User: The target is a DUF2203 domain-containing protein from Phycisphaerae.

Target sequence: MDAFETASLSGLSSVAGRKLFSLAEANRALILVRRVTADMVQAYTHLRQLHDLCRMLESKGRVNEAKKNRQAYTVINERLADLNEELEKIGCEIKDYHLGLVDFPSLFNGKEIFLCWKLGEEQIDHWHAVDEGYTGRRPIADLYHPA

Starting binder: MSEELRKRLEELKEEVKEKAAKKIEELEAKGSAMSSKERIRYQFLKDIKNRAAALEVDEASQDELFVFMSFVQQ

Computed backbone of the complex, before any changes:
Amino acid sequence: MDAFETASLSGLSSVAGRKLFSLAEANRALILVRRVTADMVQAYTHLRQLHDLCRMLESKGRVNEAKKNRQAYTVINERLADLNEELEKIGCEIKDYHLGLVDFPSLFNGKEIFLCWKLGEEQIDHWHAVDEGYTGRRPIADLYHPA
Amino acid sequence: MSEELRKRLEELKEEVKEKAAKKIEELEAKGSAMSSKERIRYQFLKDIKNRAAALEVDEASQDELFVFMSFVQQ
């Protein structure tokens, strides 16, 4: 508990200059983060569909239809960028727009880690090393009971 | 489908994968310095690379490969 107990992390920054979260702080942030992330996943799905439709219409010479879809694409791309900035203000980052994976920079026993959350999970229960991603995520319990 | 068309489409598929991979590497070198729009493009490029790699080349896939190439050339 002491390695994540986090009064001592206040004011510390990750190597990338972002806030370091305790587990408790990251779980509190999920109230807002889960709603922002859900919007991002939905918007990204729509963005991809519009891009594919726009390019398909262009390839078939249906330029006016493509133009309308390109305009919608631009609006959604700007919305996604705004949502990214909301997460940045909180101090976390989406790492996968399909799954809604969000990393929170954190520290365990002096070593930087990412606390890892996926849209749909009730709380943050996983972590991974800075140089790993979703496929390398492990339960937080493993930090206290290494194999 | 003719053997000539199949060969051309296989070359296009490999070119899409190569160009996507190059752009992905450029963005990965930026790491946390990527802008918000660059992070969205990064995910899109990874999606395209994966979709191209999984694509079975046939006449129906021709349009999809052109869509992929158009994006990776931006």

Reply: All structures and binding effects discussed here are computed; none has been measured.

User: What does Ile40→Val do in the binder's second helix?

Reply: It is predicted to weaken binding, so the starting design remains the reference. Ile40 rests against the target's Leu80, Ala81 and Tyr97. Valine is one carbon shorter and may fill that hydrophobic patch less well here, but the variant has no reliable placement to show it.

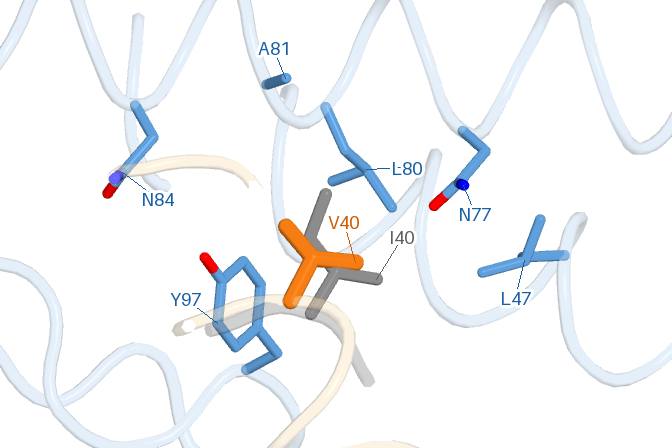
Binder Ile40→Val near target Leu80, Ala81 and Tyr97, with the old side chain gray, the new one orange and the target's residues blue. In every panel, a dashed line is a polar contact in that particular model; the discussion ignores those that don't recur across predictions.

User: And Asp47→Leu/Val67→Thr?

Reply: A large loss is predicted. The binder's Asp47 hydrogen-bonds to target Tyr44, which a leucine side chain cannot do, while Val67, in the third helix, lies against target Arg55. The mutant's position is uncertain, and either mutation could be responsible.

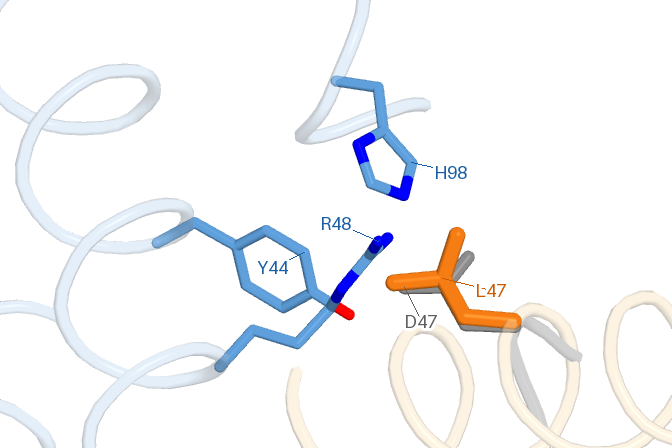
Asp47→Leu, overlaid on the reference pose, beside target Tyr44, Arg48 and His98.

User: How does Ile40→Ser/Gln62→Glu fare?

Reply: This pair is predicted to weaken binding sharply, leaving no dependable model of the complex. The binder's Gln62 has no steady target contact, so suspicion falls on placing a small, polar serine against the target's Leu80 and Tyr97, though this step cannot separate the two.

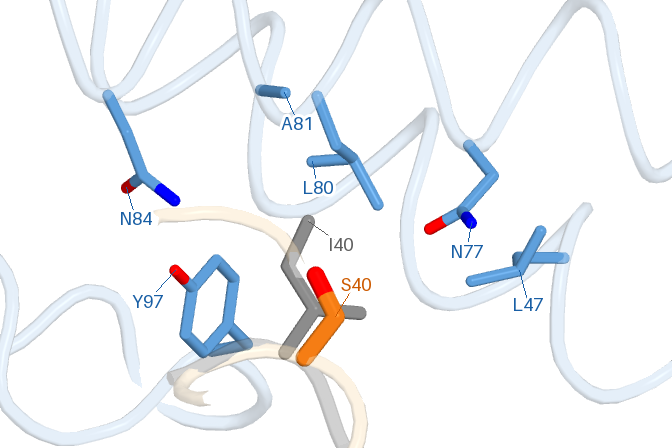
Ile40→Ser, superposed on the reference pose, with target Leu80, Ala81 and Tyr97.

User: What about Ser36→Thr/Arg39→Leu?

Reply: That is a predicted loss. Early in the binder's second helix, Ser36 touches target Ala81 and Asn84, with a backbone hydrogen bond to the latter, and Arg39 forms salt bridges with target Glu88 and Glu93. Leucine cannot pair with those acids, a plausible cost, but the new contacts are unresolved.

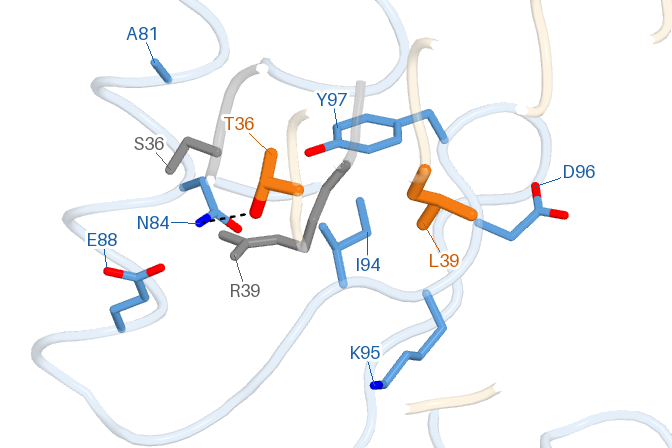
Ser36→Thr/Arg39→Leu near target Ala81, Asn84 and Glu88.

User: Next is Ser36→Pro/Ile40→Ala.

Reply: Binding is predicted to weaken greatly, and the binder finds no convincing position. Proline restricts the backbone and lacks an amide hydrogen, which might disturb the bond to target Asn84. Alanine, meanwhile, removes most of the side chain that meets target Leu80 and Tyr97.

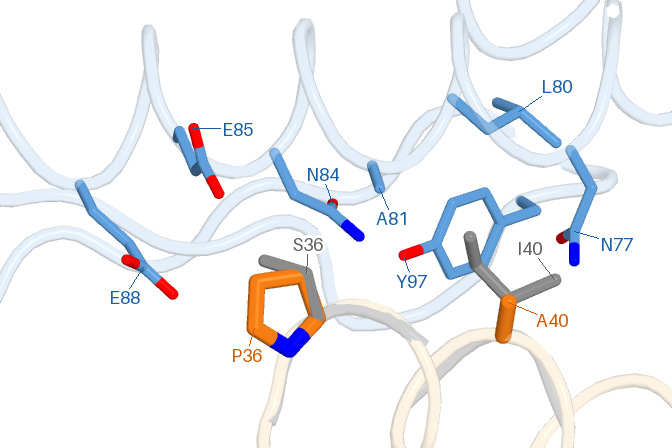
Ser36→Pro/Ile40→Ala, laid onto the reference pose, with target Leu80, Ala81, Asn84 and Tyr97.

User: What happens with Ser36→Asp/Asp47→Arg?

Reply: The prediction is a heavy loss. Aspartate brings negative charge near the target's Glu85 and Glu88, and arginine replaces the partner of target Tyr44 with a long cation near target Arg48. Repulsion at either site is possible, although there is no trustworthy pose to check.

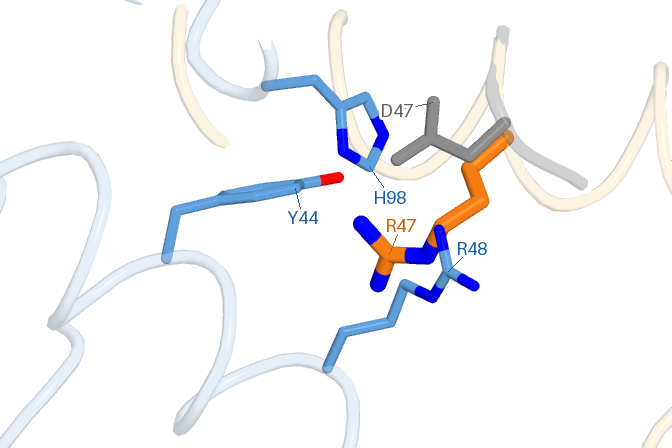
Asp47→Arg, overlaid on the reference pose, near target Tyr44, Arg48 and His98.

User: And Phe44→Met/Phe66→Lys?

Reply: Together they are predicted to strengthen binding greatly, and this becomes the reference. In the binder's second helix, Met44 keeps phenylalanine's contacts with target Tyr44, Leu47, Arg48 and His51 and adds a backbone hydrogen bond to Tyr44. Binder position 66, in the third helix, has no steady target contact before or after. Flexible methionine may settle more easily, or lysine may suit the binder's surface better; neither can be credited alone.

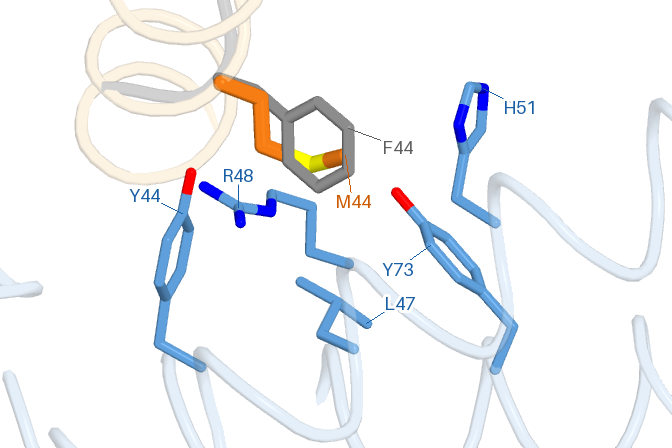
Phe44→Met among target Tyr44, Leu47, Arg48 and His51.

User: From there, what does Ser35→Thr/Met44→Phe do?

Reply: It brings a large predicted loss. Binder position 35, in a loop, has no stable contact either way. Phe44 retains the backbone bond to target Tyr44 and touches His51, but gives up methionine's packing with Tyr44, Leu47 and Arg48. The third helix also changes its contacts: binder Phe71 leaves target His51, and Val67 trades target Arg55 for Asp52. The interface seems to be seated differently, through either mutation or both.

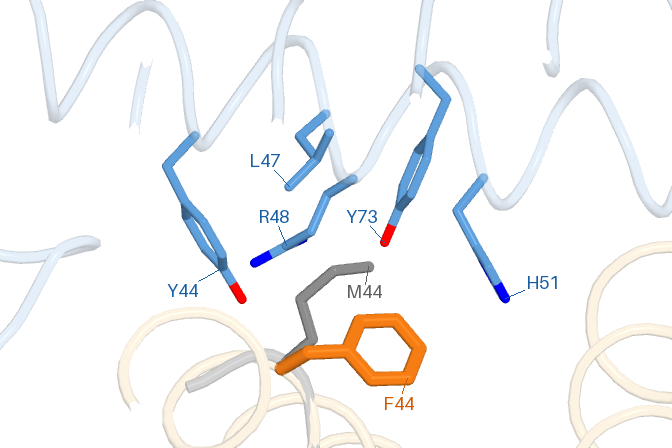
Met44→Phe with target Tyr44, Leu47, Arg48 and His51.

User: How about Arg51→Asn/Phe71→Leu?

Reply: These are predicted to weaken binding substantially, with no credible bound arrangement. The binder's Arg51 sits near the like-charged target Arg48 but also forms a salt bridge with target Asp52, and asparagine removes both effects. Leucine takes away the aromatic ring that binder Phe71 sets against target His51. Either could contribute.

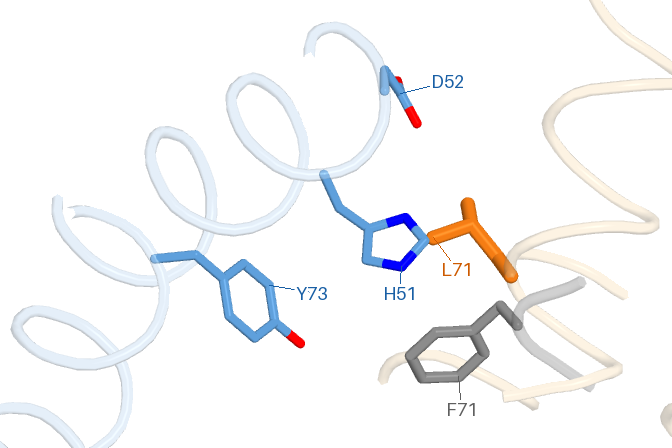
Phe71→Leu near target His51, Asp52 and Tyr73.

User: What comes of Met44→Phe/Phe68→Glu?

Reply: A predicted gain, making this the new reference. Binder Phe44 keeps the backbone bond and now nestles against target Tyr44, Arg48, His51 and Tyr73. In the third helix, Phe68 had no steady contact, whereas Glu68 hydrogen-bonds to target His51 and lies against Arg55. An acid plausibly suits that basic surface. Since Met44→Phe also appeared in a predicted loss, its value cannot be judged apart from the accompanying mutation.

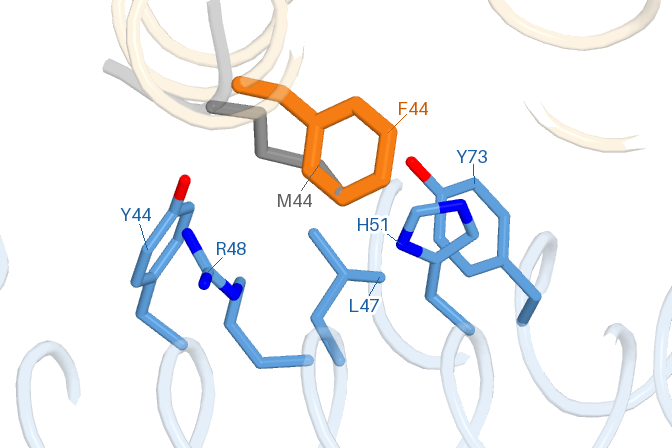
Met44→Phe beside target Tyr44, Arg48, His51 and Tyr73.

User: What is the effect of Arg39→Glu/Asp47→Leu?

Reply: Predicted binding drops steeply, and the placement becomes unreliable. Binder Arg39 pairs with target Glu93, so glutamate would turn attraction into repulsion. In this reference, binder Asp47 hydrogen-bonds to target Tyr44 and His98 and forms a salt bridge with Arg48, none of which leucine's side chain can supply.

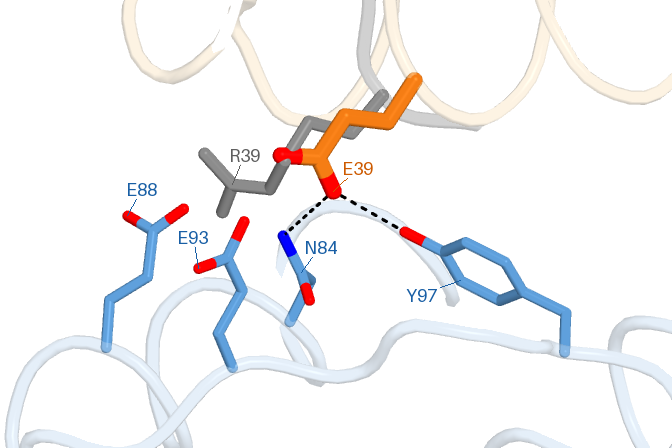
Arg39→Glu near target Glu88 and Glu93.

User: And Gln74→Arg, at the binder's C-terminus?

Reply: This single mutation is predicted to weaken binding a great deal. Gln74 only grazes the target's Arg70, while Arg74 puts positive charge close to both Arg55 and Arg70 of the target. Binder Phe71 also loses its contact with target Tyr73. Repulsion is the likely cause, which shows how a marginal position can still matter.

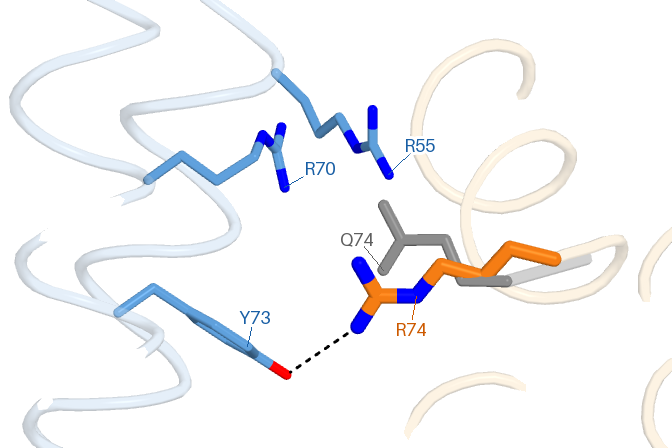
Gln74→Arg, with the earlier binder laid onto the new pose, near target Arg55, Arg70 and Tyr73.

User: What does Asp47→Arg do alone?

Reply: It gives a major predicted loss, with no well-defined complex. The binder gives up the carboxylate that links target Tyr44, His98 and Arg48, and gains a bulky group with the same charge as Arg48. Together with the leucine variants, this suggests the site favors a short, acidic hydrogen-bond acceptor.

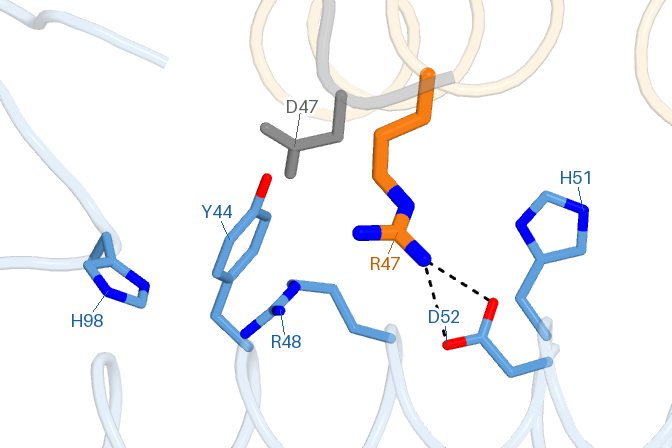
Asp47→Arg among target Tyr44, Arg48 and His98.

User: Next, Ser36→Thr/Ile48→Thr?

Reply: A large loss is predicted here. Binder Thr36 still touches target Ala81 and Asn84 but lacks the backbone bond to Asn84. Binder Ile48 only brushed target His51, and Thr48 gains a hydrogen bond to target Arg48. Elsewhere, binder Ile40 leaves target Ala81, and Phe44's backbone bond moves from target Tyr44 to Arg48. A new hydrogen bond apparently does not offset the rearrangement, whichever mutation drives it.

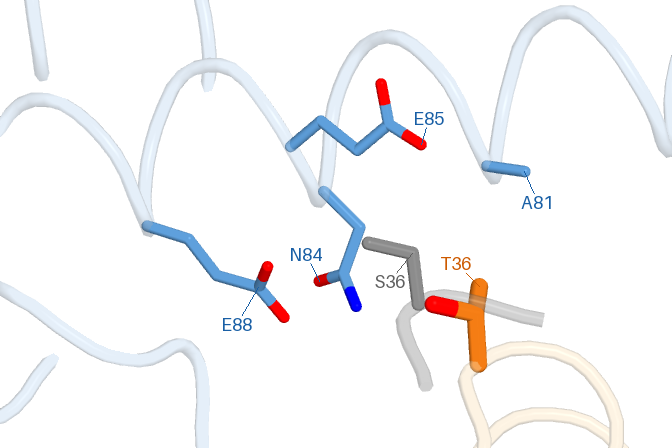
Ser36→Thr beside target Ala81 and Asn84.

User: How does Glu68→Thr compare?

Reply: It is predicted to weaken binding. Threonine preserves the hydrogen bond to target His51 but no longer reaches target Arg55, and binder Phe44 loses its contact with His51. Glutamate's length and charge therefore seem to add something beyond the hydrogen bond.

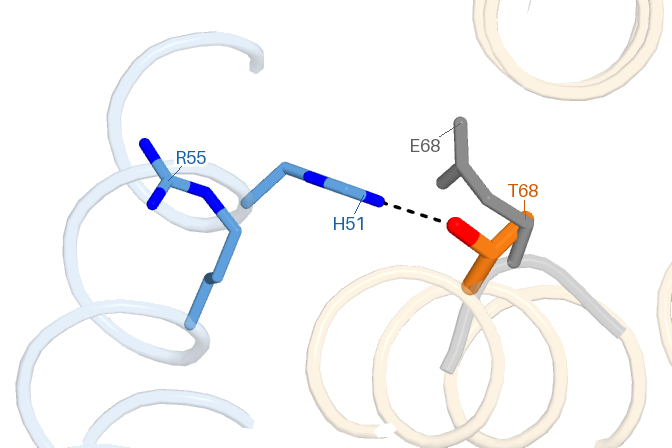
Glu68→Thr with target His51 and Arg55.

User: What about Asp63→Tyr/Phe71→Arg?

Reply: The pair produces a severe predicted loss and no reliable pose. Binder Asp63 touches target Ser59, where tyrosine would be much bulkier. Binder Phe71 sits among target His51, Cys54, Arg70 and Tyr73, so arginine would replace a well-packed ring with positive charge in an already basic area. Their separate effects are unknown.

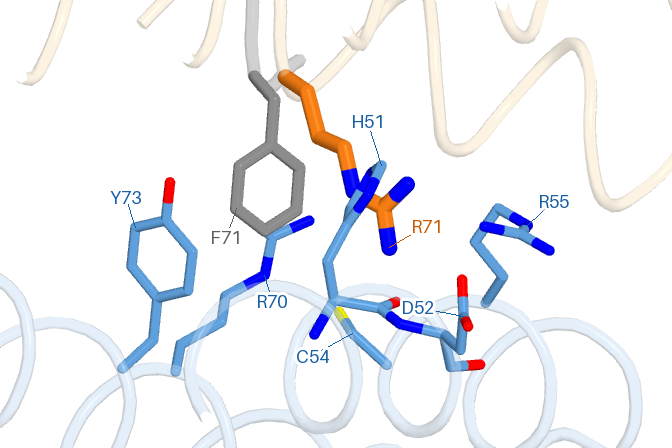
Phe71→Arg, superposed on the reference pose, near target His51, Cys54, Arg70 and Tyr73.

User: And Arg39→Glu/Ile40→Lys?

Reply: Binding is predicted to be far weaker, and the binder cannot be placed with confidence. Glutamate would oppose target Glu93 where arginine paired with it, and lysine would bring a charge to the hydrophobic patch of target Leu80, Ala81 and Tyr97. Both look unfavorable.

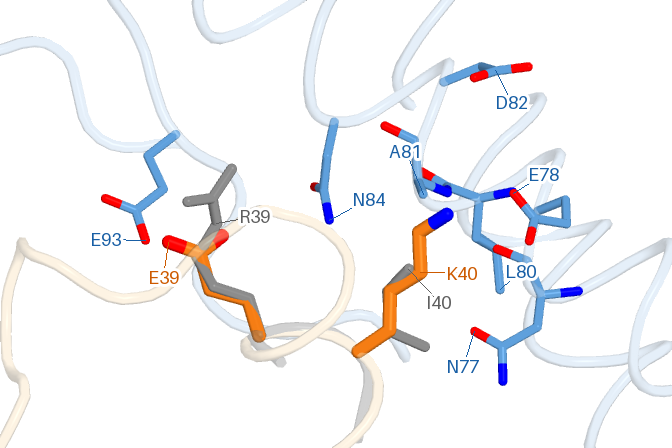
Arg39→Glu/Ile40→Lys, overlaid on the reference pose, with target Leu80, Ala81 and Glu93.

User: What does Ile40→Val do on the current reference?

Reply: Here it is predicted to strengthen binding, and it is carried forward. Val40 keeps target Leu80 and Tyr97 but releases Ala81, which binder Lys37 now touches. Binder Glu64 and Val67 gain contact with target Ser59, and binder Arg51 no longer sits near the like-charged target Arg48. The same mutation was a predicted loss on the starting design, so the smaller side chain may help only with the seating that Lys66 and Glu68 accompany.

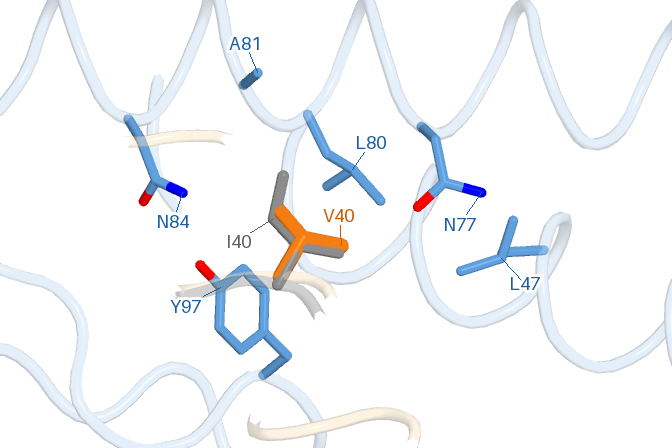
Ile40→Val near target Leu80, Ala81 and Tyr97.

User: Which design is best overall, and what does this target want from a binder?

Reply: The best carries Ile40→Val/Phe66→Lys/Phe68→Glu, with position 44 back at phenylalanine. It has a confidently modelled interface and a large predicted gain over the start.

Final binder: MSEELRKRLEELKEEVKEKAAKKIEELEAKGSAMSSKERVRYQFLKDIKNRAAALEVDEASQDELKVEMSFVQQ

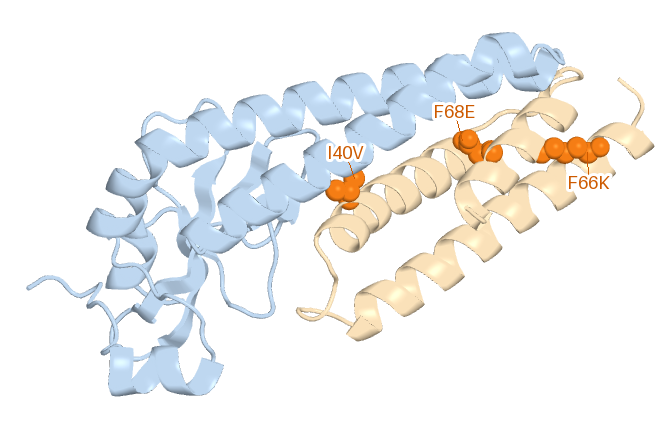
The whole final complex, with the target pale blue, the binder pale orange and side chains that differ from the start as orange spheres.

Along the binder's second helix, the predictions favor Ser36 beside target Asn84, a positive Arg39 facing target Glu88 and Glu93, and a branched hydrophobic residue at 40 against target Leu80 and Tyr97, with valine or isoleucine preferred according to context. Binder Gln43 also contacts target Tyr44 and Tyr97, though it was never varied. Position 44 accommodates methionine or phenylalanine near target His51, again depending on the surrounding sequence, and position 47 favors aspartate for bonding to target Tyr44 and His98.

On the third helix, they favor Glu68 reaching target His51 and Arg55, and an aromatic Phe71 among target His51, Cys54, Arg70 and Tyr73. Lys66 is retained without a steady target contact. Support for positions 36, 39, 44, 66 and 71 comes only from paired mutations.

The predictions argue most directly against arginine at binder positions 47 and 74, near the target's own arginines. More tentatively, they disfavor an acid at 39, tiny or polar side chains at 40, and removing the ring at 71.